Mutations in an antibody Fv modelled against a DUF1330 domain-containing protein

The starting design was an antibody Fv placed against a mostly helical patch on a DUF1330 domain-containing protein from Pelistega ratti. All structures and binding effects described here are computed predictions, not experimental observations.

Target sequence: MAAYIVMHIEVSNPAQYEQYKVLSSLAMKAHDAKILVRGGEEIVLEGESLKRTVIMEFPSVKAAQSFYHSSQYRRARNVREGAAKVDMCIIQGI

Starting design: VH: QVQLTESGPGLVAPSQSLSITCTVSGFSLTDKFVHWVRQPPGKGLEWLVVILYKDQPSYNSALKSRLSISKDNSKSQVFLKMNSLQTDDTAMYYCARGAQLAYWGQGTTLTVSS VL: DIELTQSPATLSVTPGDSVSLSCRASQSVDTLLHWYQQKSHESPRLLIKYEDLPESGIPSRFSGSGSGTDFTLSINSVETEDFGMYFCQQSKFNTYTFGGGTKLEIK

Here is the predicted structure of the unmutated complex.
């Protein structure tokens, strides 16, 4: 059963966030993440904008957790510090 | 193929202003960072400025009062202006693209001489 | 502002030697430290990005290490095409300061 990381990001420092994206891309490759959405165009149907959205697919919740806590993604998260407000979760798929 | 090409006046008198252009191809300016970097003859690299994809520039603090950067997305051009030129502004001027400056132009020489 | 100090200013070596070039930052730049090569009459070339990640097409004899304030570019078995200038550069907080450079020259 696949699992998903869903992120909503409000970027405050674009130059620093671009550097995070380079490092996070390497972590995604190292952990077999399948990128389904990465800052795609948003059409707001109800409520307010969710800002930038990223959706990644993993083989399992355990794989998604391993990605998040990995040394590769920890390096990316450190670079992101102070450059964006991030809401991020793992969701079990059906 | 990504390319950047600088063009400028070559020779300028002291106290005048510099205007140089970076013409790009193979990518859109609407989603990339472009930098200006200079190198005085026989010396190291000095970063000058970056223009971000939302037109918010970041300048070298020592030169900020004399520099401005702008772009024209429809012409694929980035412009650098520098006021109050002195002889120590003589250098090769490069434009470069990316958060890590992976792509560079060939440079254009500016000589500031009376 | 963040200052980068490169040492030594000049390295004189014979092809086949292995060398290390140092870059020290005045404050932590985290992993946001990059290395460039510049040969005579050429534009700079990105070698290593983000401390230790080779740019595409860079020979495996080039490697980066370090973190925070102390960084090293290593060249294992220098080849004749490697002679030239080497610059470190940081990219923390929208500033892109270069170091003063190290000249790698033939002994």
């Amino acid at each position: 059963m696949a699992a998903y990381i869903v992120m909503h990001i409000e970027v405050s420092n674009p130059a620093q966030y671009e550097q995070y994206k380079v490092l996070s891309s390497l972590a995604m490759k190292a952990h077999d993440a399948k990128i389904l959405v990465r800052g795609g165009e948003e059409i707001v149907l109800e409520g307010e904008s969710l800002k930038r959205t990223v959706i990644m697919e993993f083989p399992s919740v355990k794989a998604a957790q391993s990605f998040y806590h990995s040394s590769q993604y920890r390096r990316a998260r450190n670079v992101r510090e102070g450059a964006a407000k991030v809401d991020m979760c793992i969701i079990q798929g059906i | 193929q990504v390319q950047l090409t600088e063009s400028g006046p070559g020779l300028v008198a002291p106290s005048q202003s510099l205007s140089i252009t970076c013409t790009v191809s193979g990518f859109s300016l609407t989603d990339k960072f472009v930098h200006w970097v200079r190198q005085p003859p026989g010396k190291g690299l000095e970063w000058l400025v970056v223009i971000l994809y939302k037109d918010q520039p970041s300048y070298n603090s020592a030169l900020k009062s004399r520099l401005s950067i702008s772009k024209d997305n429809s012409k694929s051009q980035v412009f650098l202006k520098m006021n109050s030129l002195q002889t120590d502004d003589t250098a090769m001027y490069y434009c470069a693209r990316g958060a890590q400056l992976a792509y560079w132009g060939q440079g254009t020489t500016l000589t500031v001489s009376s | 502002d963040i200052e980068l100090t490169q040492s030594p200013a000049t390295l004189s070596v014979t092809p086949g030697d292995s060398v290390s070039l140092s870059c020290r930052a005045s404050q932590s730049v985290d992993t946001l430290l990059h290395w460039y090569q510049q040969k005579s009459h050429e534009s700079p070339r990105l070698l290593i990005k983000y401390e230790d990640l080779p740019e595409s097409g860079i020979p495996s004899r080039f490697s980066g290490s370090g973190s925070g304030t102390d960084f090293t570019l290593s060249i294992n078995s220098v080849e004749t095409e490697d002679f030239g200038m080497y610059f470190c550069q940081q990219s923390k907080f929208n500033t892109y300061t270069f170091g003063g450079g190290t000249k790698l020259e033939i002994k």

Residues are numbered sequentially along each chain, not by an antibody convention. Binder residues are marked heavy or light, and unmarked residues belong to the target.

The heavy chain covered one end of the patch, with heavy F33 against A15 and E18, heavy L52 against A15 and heavy Y53 against P14. Light Y50 lay along Q19, V22 and L23, and light L53 reached L26. Light L32 bridged Q19 and V79, while light S91 hydrogen-bonded to Q19 through both backbone and side chain. Light T31 rested on R75, which also formed a salt bridge with light D52. Each variant was compared with its parent, the best design up to that point, and its mutations were discarded unless stated otherwise.

1. Heavy Y53K + light L32N was a far poorer predicted binder than the starting design. Heavy Y53 had rested on P14, and light L32 on Q19 and V79. The variant could not be placed reliably on the target, so its contacts were unknown. Replacing a leucine with a polar amide beside V79 may have cost hydrophobic packing, but the two mutations could not be separated.

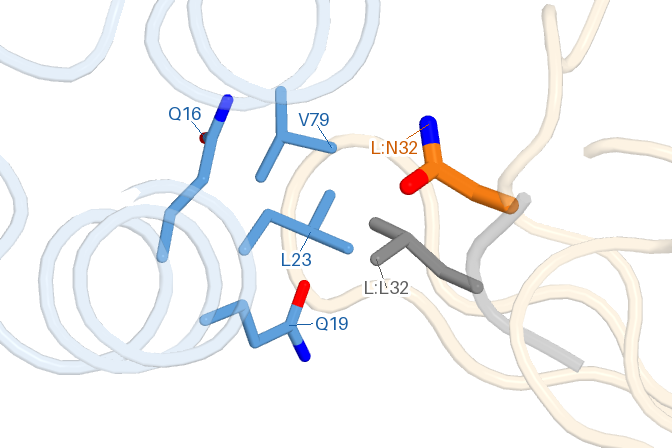
Light L32N near target Q16, Q19, L23 and V79, with the old side chain gray, the new one orange and target residues blue. In every panel, a dashed line is a polar contact in that particular model; the discussion ignores those that don't recur across predictions.

2. Light L32N + light H34N was predicted to bind much more weakly. Light H34 had only grazed Q19, whereas light L32 had been seated against Q19 and V79. Again no dependable binding mode emerged. The mutation shared with variant 1 cast suspicion on light L32N, although it was never tested alone.

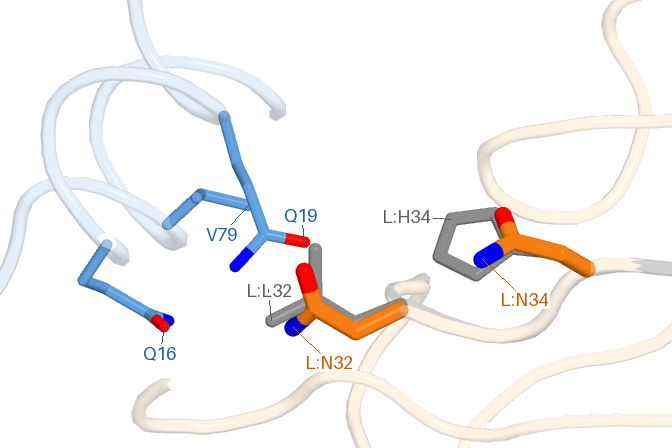
Light L32N + light H34N near target Q16, Q19 and V79, with the variant laid onto the earlier design's pose.

3. Light D30N gave a better predicted binder and became the parent. The aspartate in CDR-L1 had made no consistent contact with the target, whereas the asparagine brushed N78 and V79. Elsewhere, light F93 settled against Q16. A neutral amide is cheaper to desolvate than a carboxylate of similar shape, which may have let this edge of the loop approach the target.

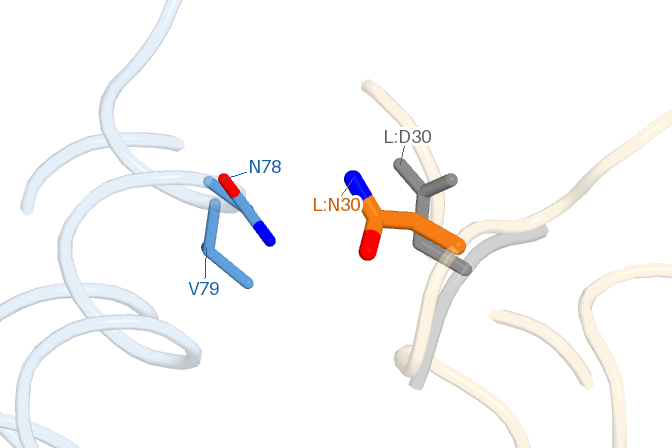
Light D30N with target N78 and V79.

4. With light S91H, the Fv was predicted to bind far more weakly. The serine in CDR-L3 had held Q19 by backbone and side-chain hydrogen bonds, and the variant had no trustworthy placement. Histidine can also form hydrogen bonds, but its ring was probably too large to reproduce the short reach of the hydroxyl.

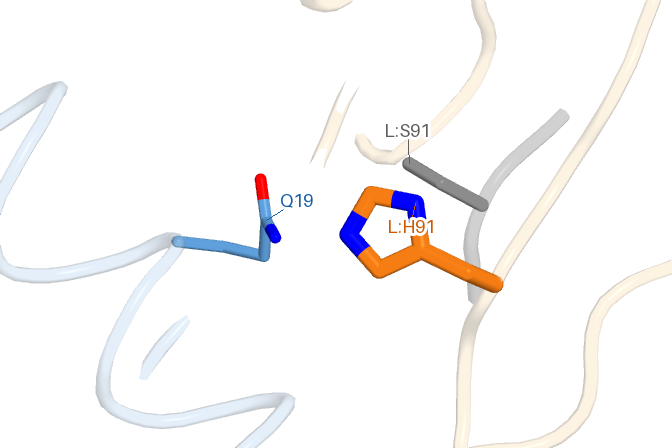
Light S91H with target Q19.

5. Light Y50D + light N94G made a much poorer predicted binder. The tyrosine had covered Q19, V22 and L23, while light N94 had only skimmed N13, A15 and Q16. The modelled complex was too uncertain to interpret. A short, charged side chain would be ill suited to covering valine and leucine, though the glycine could also have loosened CDR-L3.

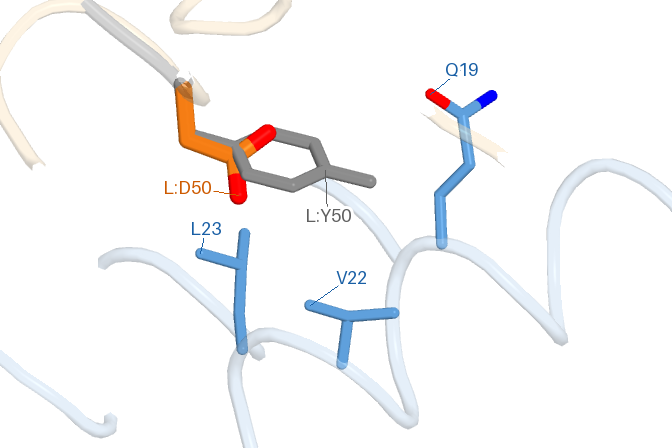
Light Y50D near target Q19, V22 and L23, with the variant laid onto the earlier design's pose.

6. Light D52E + light N94V was also predicted to bind far more weakly. Light D52 had formed the salt bridge with R75, and light N94 had lain loosely by N13, A15 and Q16. No reliable arrangement was found for the variant. Glutamate kept the charge but added a methylene, which may have misplaced the carboxylate. Alternatively, valine may have suited the partly polar surroundings of light position 94 poorly.

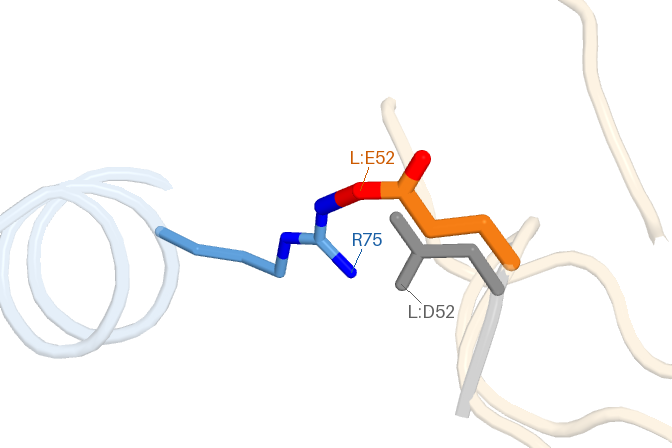
Light D52E with target R75.

7. Heavy Q56V + light F93K yielded a poorer predicted binder. Heavy position 56 stayed clear of the target with either side chain. Light F93 had leaned on Q16 and hydrogen-bonded to it through the backbone, and the lysine kept neither contact. That loss was the likelier cause, since a flexible, charged side chain tends to favor solvent where a ring can lie flat against a glutamine.

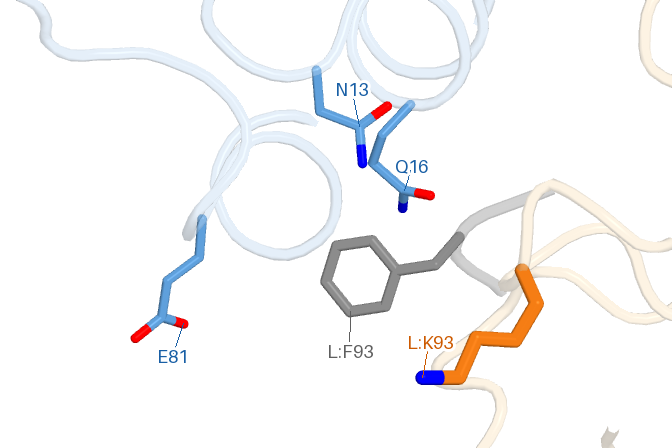
Light F93K with target N13, Q16 and E81.

8. Heavy Y53F + light Y50H was predicted to bind much more weakly. In this parent, heavy Y53 made only marginal contact with P14 and E18, while light Y50 still spanned Q19, V22 and L23. The variant's position on the target was unresolved. The smaller, more polar histidine ring seemed a more probable cause than the removal of a peripheral hydroxyl from the heavy chain.

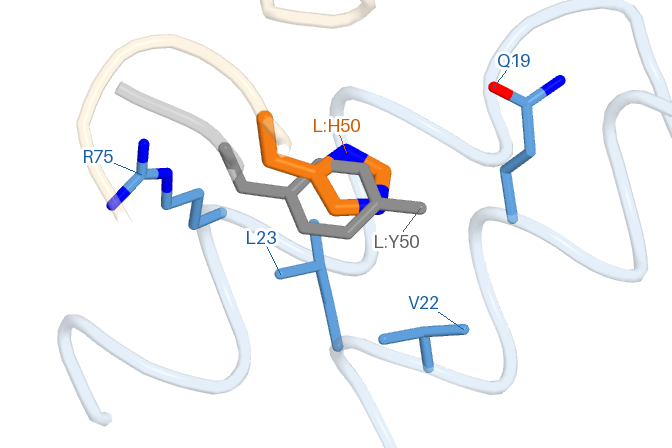
Light Y50H with target Q19, V22, L23 and R75.

9. Heavy Y53K + heavy A99V was predicted to bind more tightly, and both mutations were carried forward. The lysine traded the tyrosine's faint contacts for a salt bridge with E18, although it also came near the like-charged K21. In CDR-H3, the valine sat against Q19 and V22, where alanine had scarcely reached Q19. Heavy Q100 gained a hydrogen bond to Q19, and light F93 lost its packing against Q16. Either charge pairing or better filling could have produced the gain. The acceptance of heavy Y53K here also pointed to light L32N as the liability in variant 1.

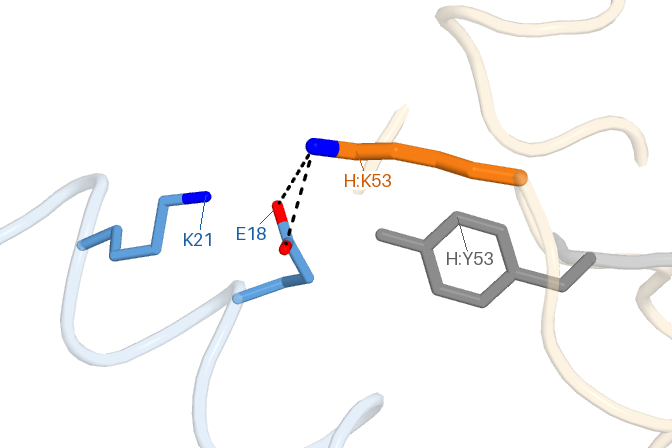
Heavy Y53K with target E18 and K21, with the old binder laid onto the new pose.

10. Light L53I + light Y96W was a better predicted binder and became the new parent. Isoleucine kept the same glancing contact with L23, L26 and R75 that leucine had in the parent. Tryptophan brushed A15 as well as Q19, which the tyrosine had just reached. Light N94 gained a hydrogen bond to N13, while light F93 lost its backbone bond to Q16. The larger ring may have repositioned CDR-L3, but these small changes did not clearly explain the improvement.

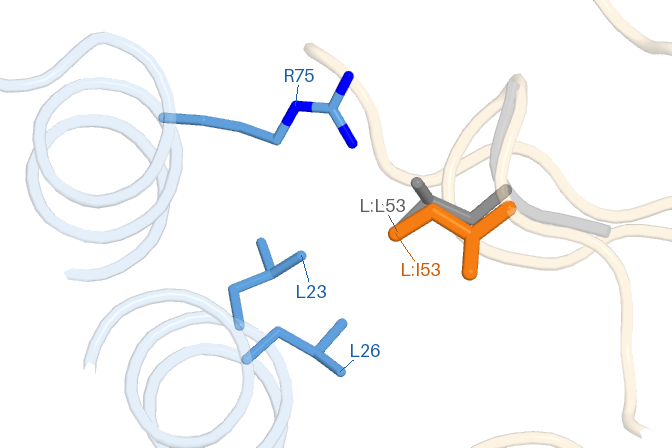
Light L53I with target L23, L26 and R75.

11. Light S91M produced a far poorer predicted binder. Methionine kept the backbone hydrogen bond to Q19 but replaced the hydroxyl's bond with packing. Light Y50 lost its contact with Q19 and light N94 its bond to N13, although heavy V99 pressed more closely on V22. Together with variant 4, this suggested that light position 91 needed a side chain that was small as well as polar.

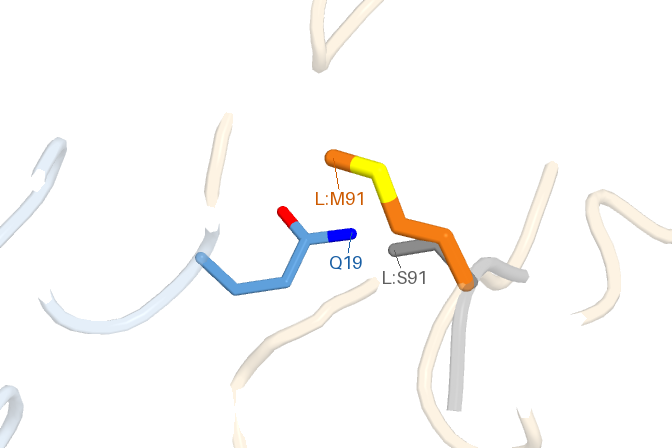
Light S91M with target Q19.

12. Heavy Q56T + heavy Q100R was predicted to bind much more weakly. Heavy position 56 again stayed off the target. Heavy Q100 had by now only a slight contact with Q19, and the arginine grazed V22 instead. Heavy L52 left A15, while heavy K53 packed against E18, and light S91 and light N94 gained hydrogen bonds to Q16. The long, charged arginine may have shifted the interface, but the contacts did not account for so large a decline.

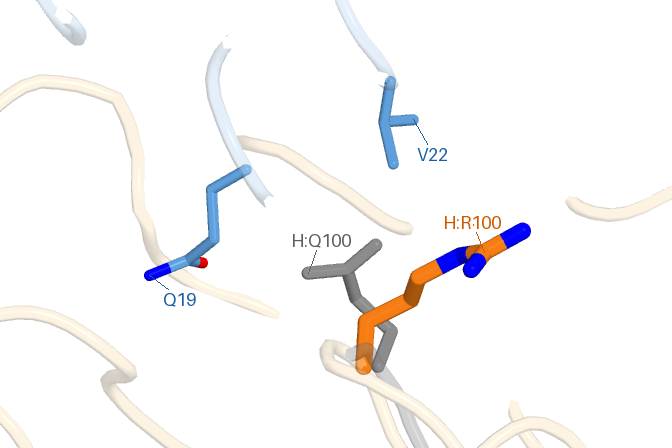
Heavy Q100R with target Q19 and V22.

13. Light L32F + light Y50P was a much poorer predicted binder. Light L32 had lain against Q19 and V79. Light Y50 had covered Q19, V22 and L23 and, in this parent, also made a backbone hydrogen bond to R75. The variant adopted no credible binding mode. Proline removed the aromatic surface and would constrain the loop, while phenylalanine may have crowded the space that leucine had filled.

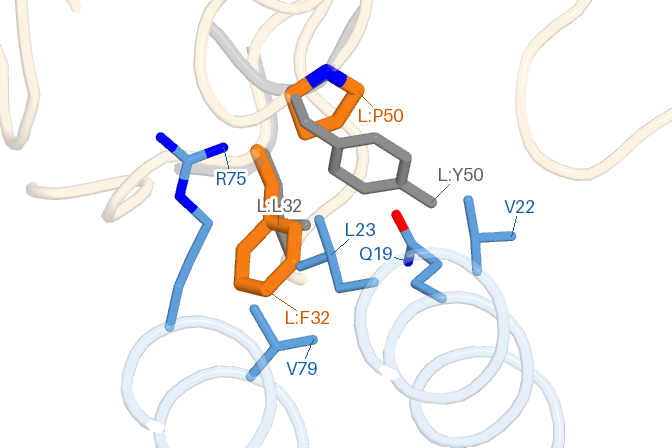
Light L32F + light Y50P near target Q19, V22, L23, R75 and V79, with the variant laid onto the earlier design's pose.

14. The variant carrying light Y50W + light N94S was predicted to bind far more weakly. Tryptophan kept the contacts with V22 and L23 and the backbone bond to R75, but no longer lay against Q19. Serine lost the asparagine's hydrogen bond to N13, and light T31 came away from R75. Aromatic character alone may have been insufficient at light position 50, though the serine could have contributed.

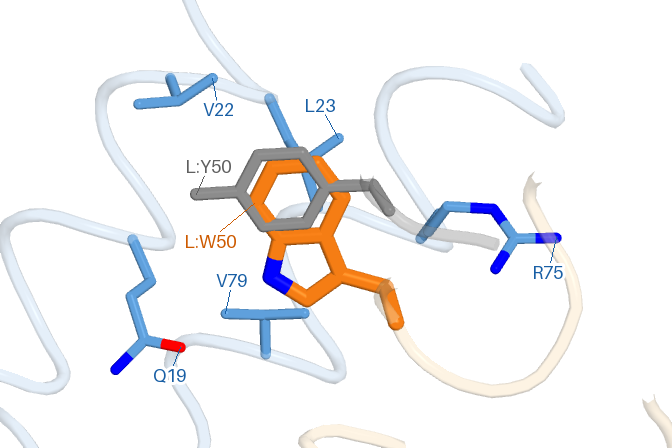
Light Y50W with target Q19, V22, L23, R75 and V79.

15. Light T31E gave a poorer predicted binder. Threonine had sat snugly on R75, whereas glutamate only skimmed R75 and N78 and formed no salt bridge. New contacts from heavy K53 to E18, heavy V99 to V22 and light Y50 to the backbone of Q19 did not compensate. Since R75 was already paired with light D52, another acid probably offered little in exchange for the lost packing.

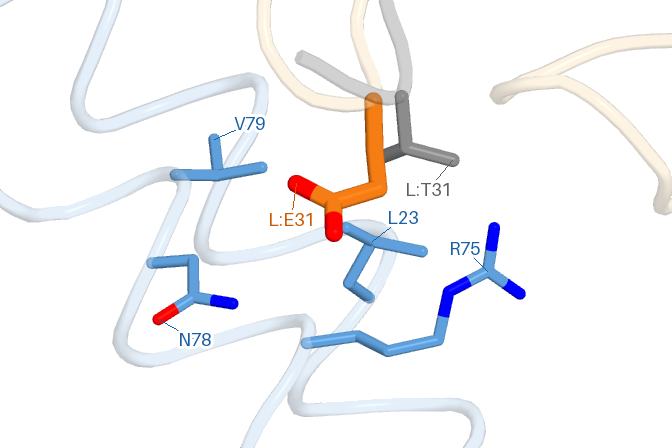
Light T31E with target L23, R75, N78 and V79.

16. Light T31V left predicted binding about unchanged, and the parent was retained. Valine rested on R75 as threonine had, while heavy V99 gained contact with E18 and heavy L52 lost contact with A15. The two side chains are similar in size and branching, so shape appeared to matter more here than the hydroxyl.

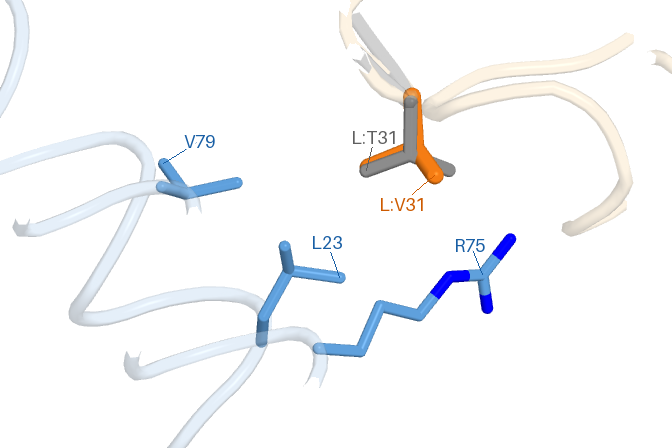
Light T31V with target L23, R75 and V79.

17. Heavy Q100D + light N94S was predicted to bind about as tightly as the parent, which was kept. The aspartate gave up the glutamine's slight contact with Q19, and the serine stayed near N13 without the hydrogen bond. Light W96 moved against A15 as heavy L52 left it. Unless the mutations offset each other, the bond to N13 was dispensable, making light Y50W the likelier cause of the decline in variant 14.

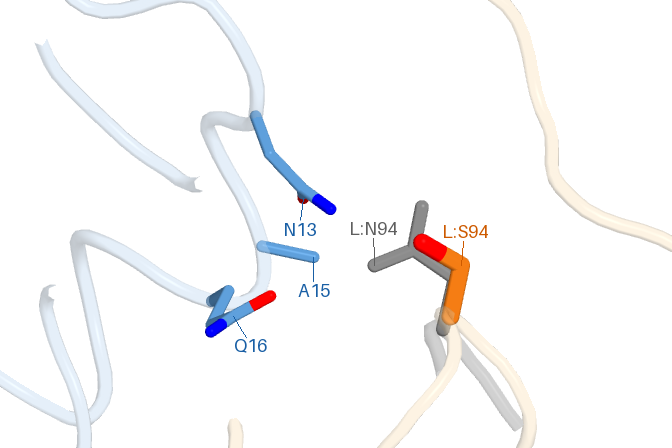
Light N94S with target N13, A15 and Q16.

18. Heavy Q100F + light S91Y was a far poorer predicted binder. Phenylalanine lay against V22, in place of the glutamine's faint contact with Q19. Tyrosine spread over A15, Q16 and Q19 and bonded to the backbone of Q16, but lost both of the serine's hydrogen bonds to Q19. Heavy V99 and light Y50 gained bonds to Q19, while light N94 lost its bond to N13. The added contacts apparently could not replace the serine's fit, consistent with variants 4 and 11, although the phenylalanine may have shared responsibility.

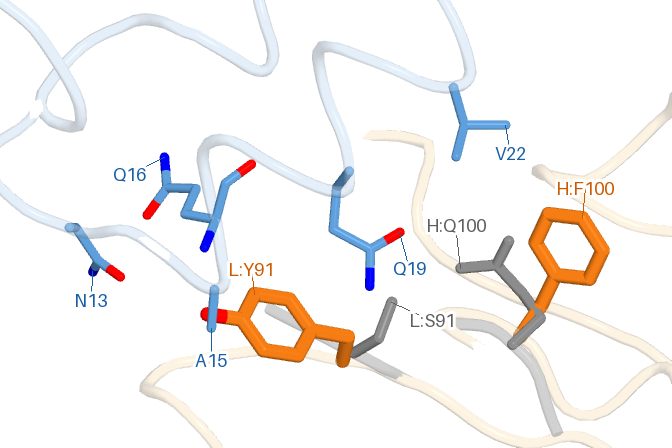
Light S91Y + heavy Q100F with target N13, A15, Q16, Q19 and V22.

The best design overall was variant 10, carrying heavy Y53K + heavy A99V + light D30N + light L53I + light Y96W. It was predicted to bind far more tightly than the starting design, and its interface was modelled with confidence.

Final design: VH: QVQLTESGPGLVAPSQSLSITCTVSGFSLTDKFVHWVRQPPGKGLEWLVVILKKDQPSYNSALKSRLSISKDNSKSQVFLKMNSLQTDDTAMYYCARGVQLAYWGQGTTLTVSS VL: DIELTQSPATLSVTPGDSVSLSCRASQSVNTLLHWYQQKSHESPRLLIKYEDIPESGIPSRFSGSGSGTDFTLSINSVETEDFGMYFCQQSKFNTWTFGGGTKLEIK

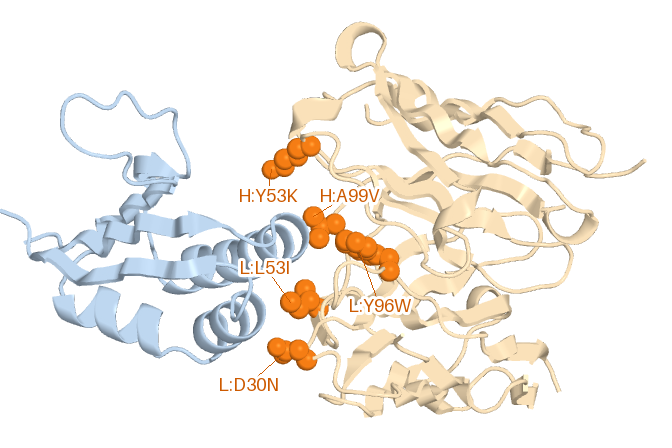
The whole final complex, with the target pale blue, the binder pale orange and the side chains that differ from the start as orange spheres.

The predictions favored a binder built closely around target Q19. This meant a small hydrogen-bonding serine at light 91, a leucine at light 32 reaching to V79, and a tyrosine at light 50 extending over V22 and L23. Every variant that altered one of these was a far poorer predicted binder, although only light 91 was tested alone. R75 was best served by aspartate at light 52 and a compact, branched threonine or valine at light 31. At the other end, heavy F33 and heavy L52 covered A15, and the favored pairing of lysine at heavy 53 with valine at heavy 99 supplied a salt bridge to E18 and packing against Q19. At the margins, the models preferred a neutral amide at light 30 and, as a pair, isoleucine at light 53 and tryptophan at light 96.

The predictions argued against bulk at light 91 and an acid at light 31. Less directly, they disfavored asparagine at light 32, any tested replacement of light Y50, a longer acid at light 52, lysine at light 93 and large side chains at heavy 100. Overall, they favored modest additions that preserved the existing fit around Q19 and R75.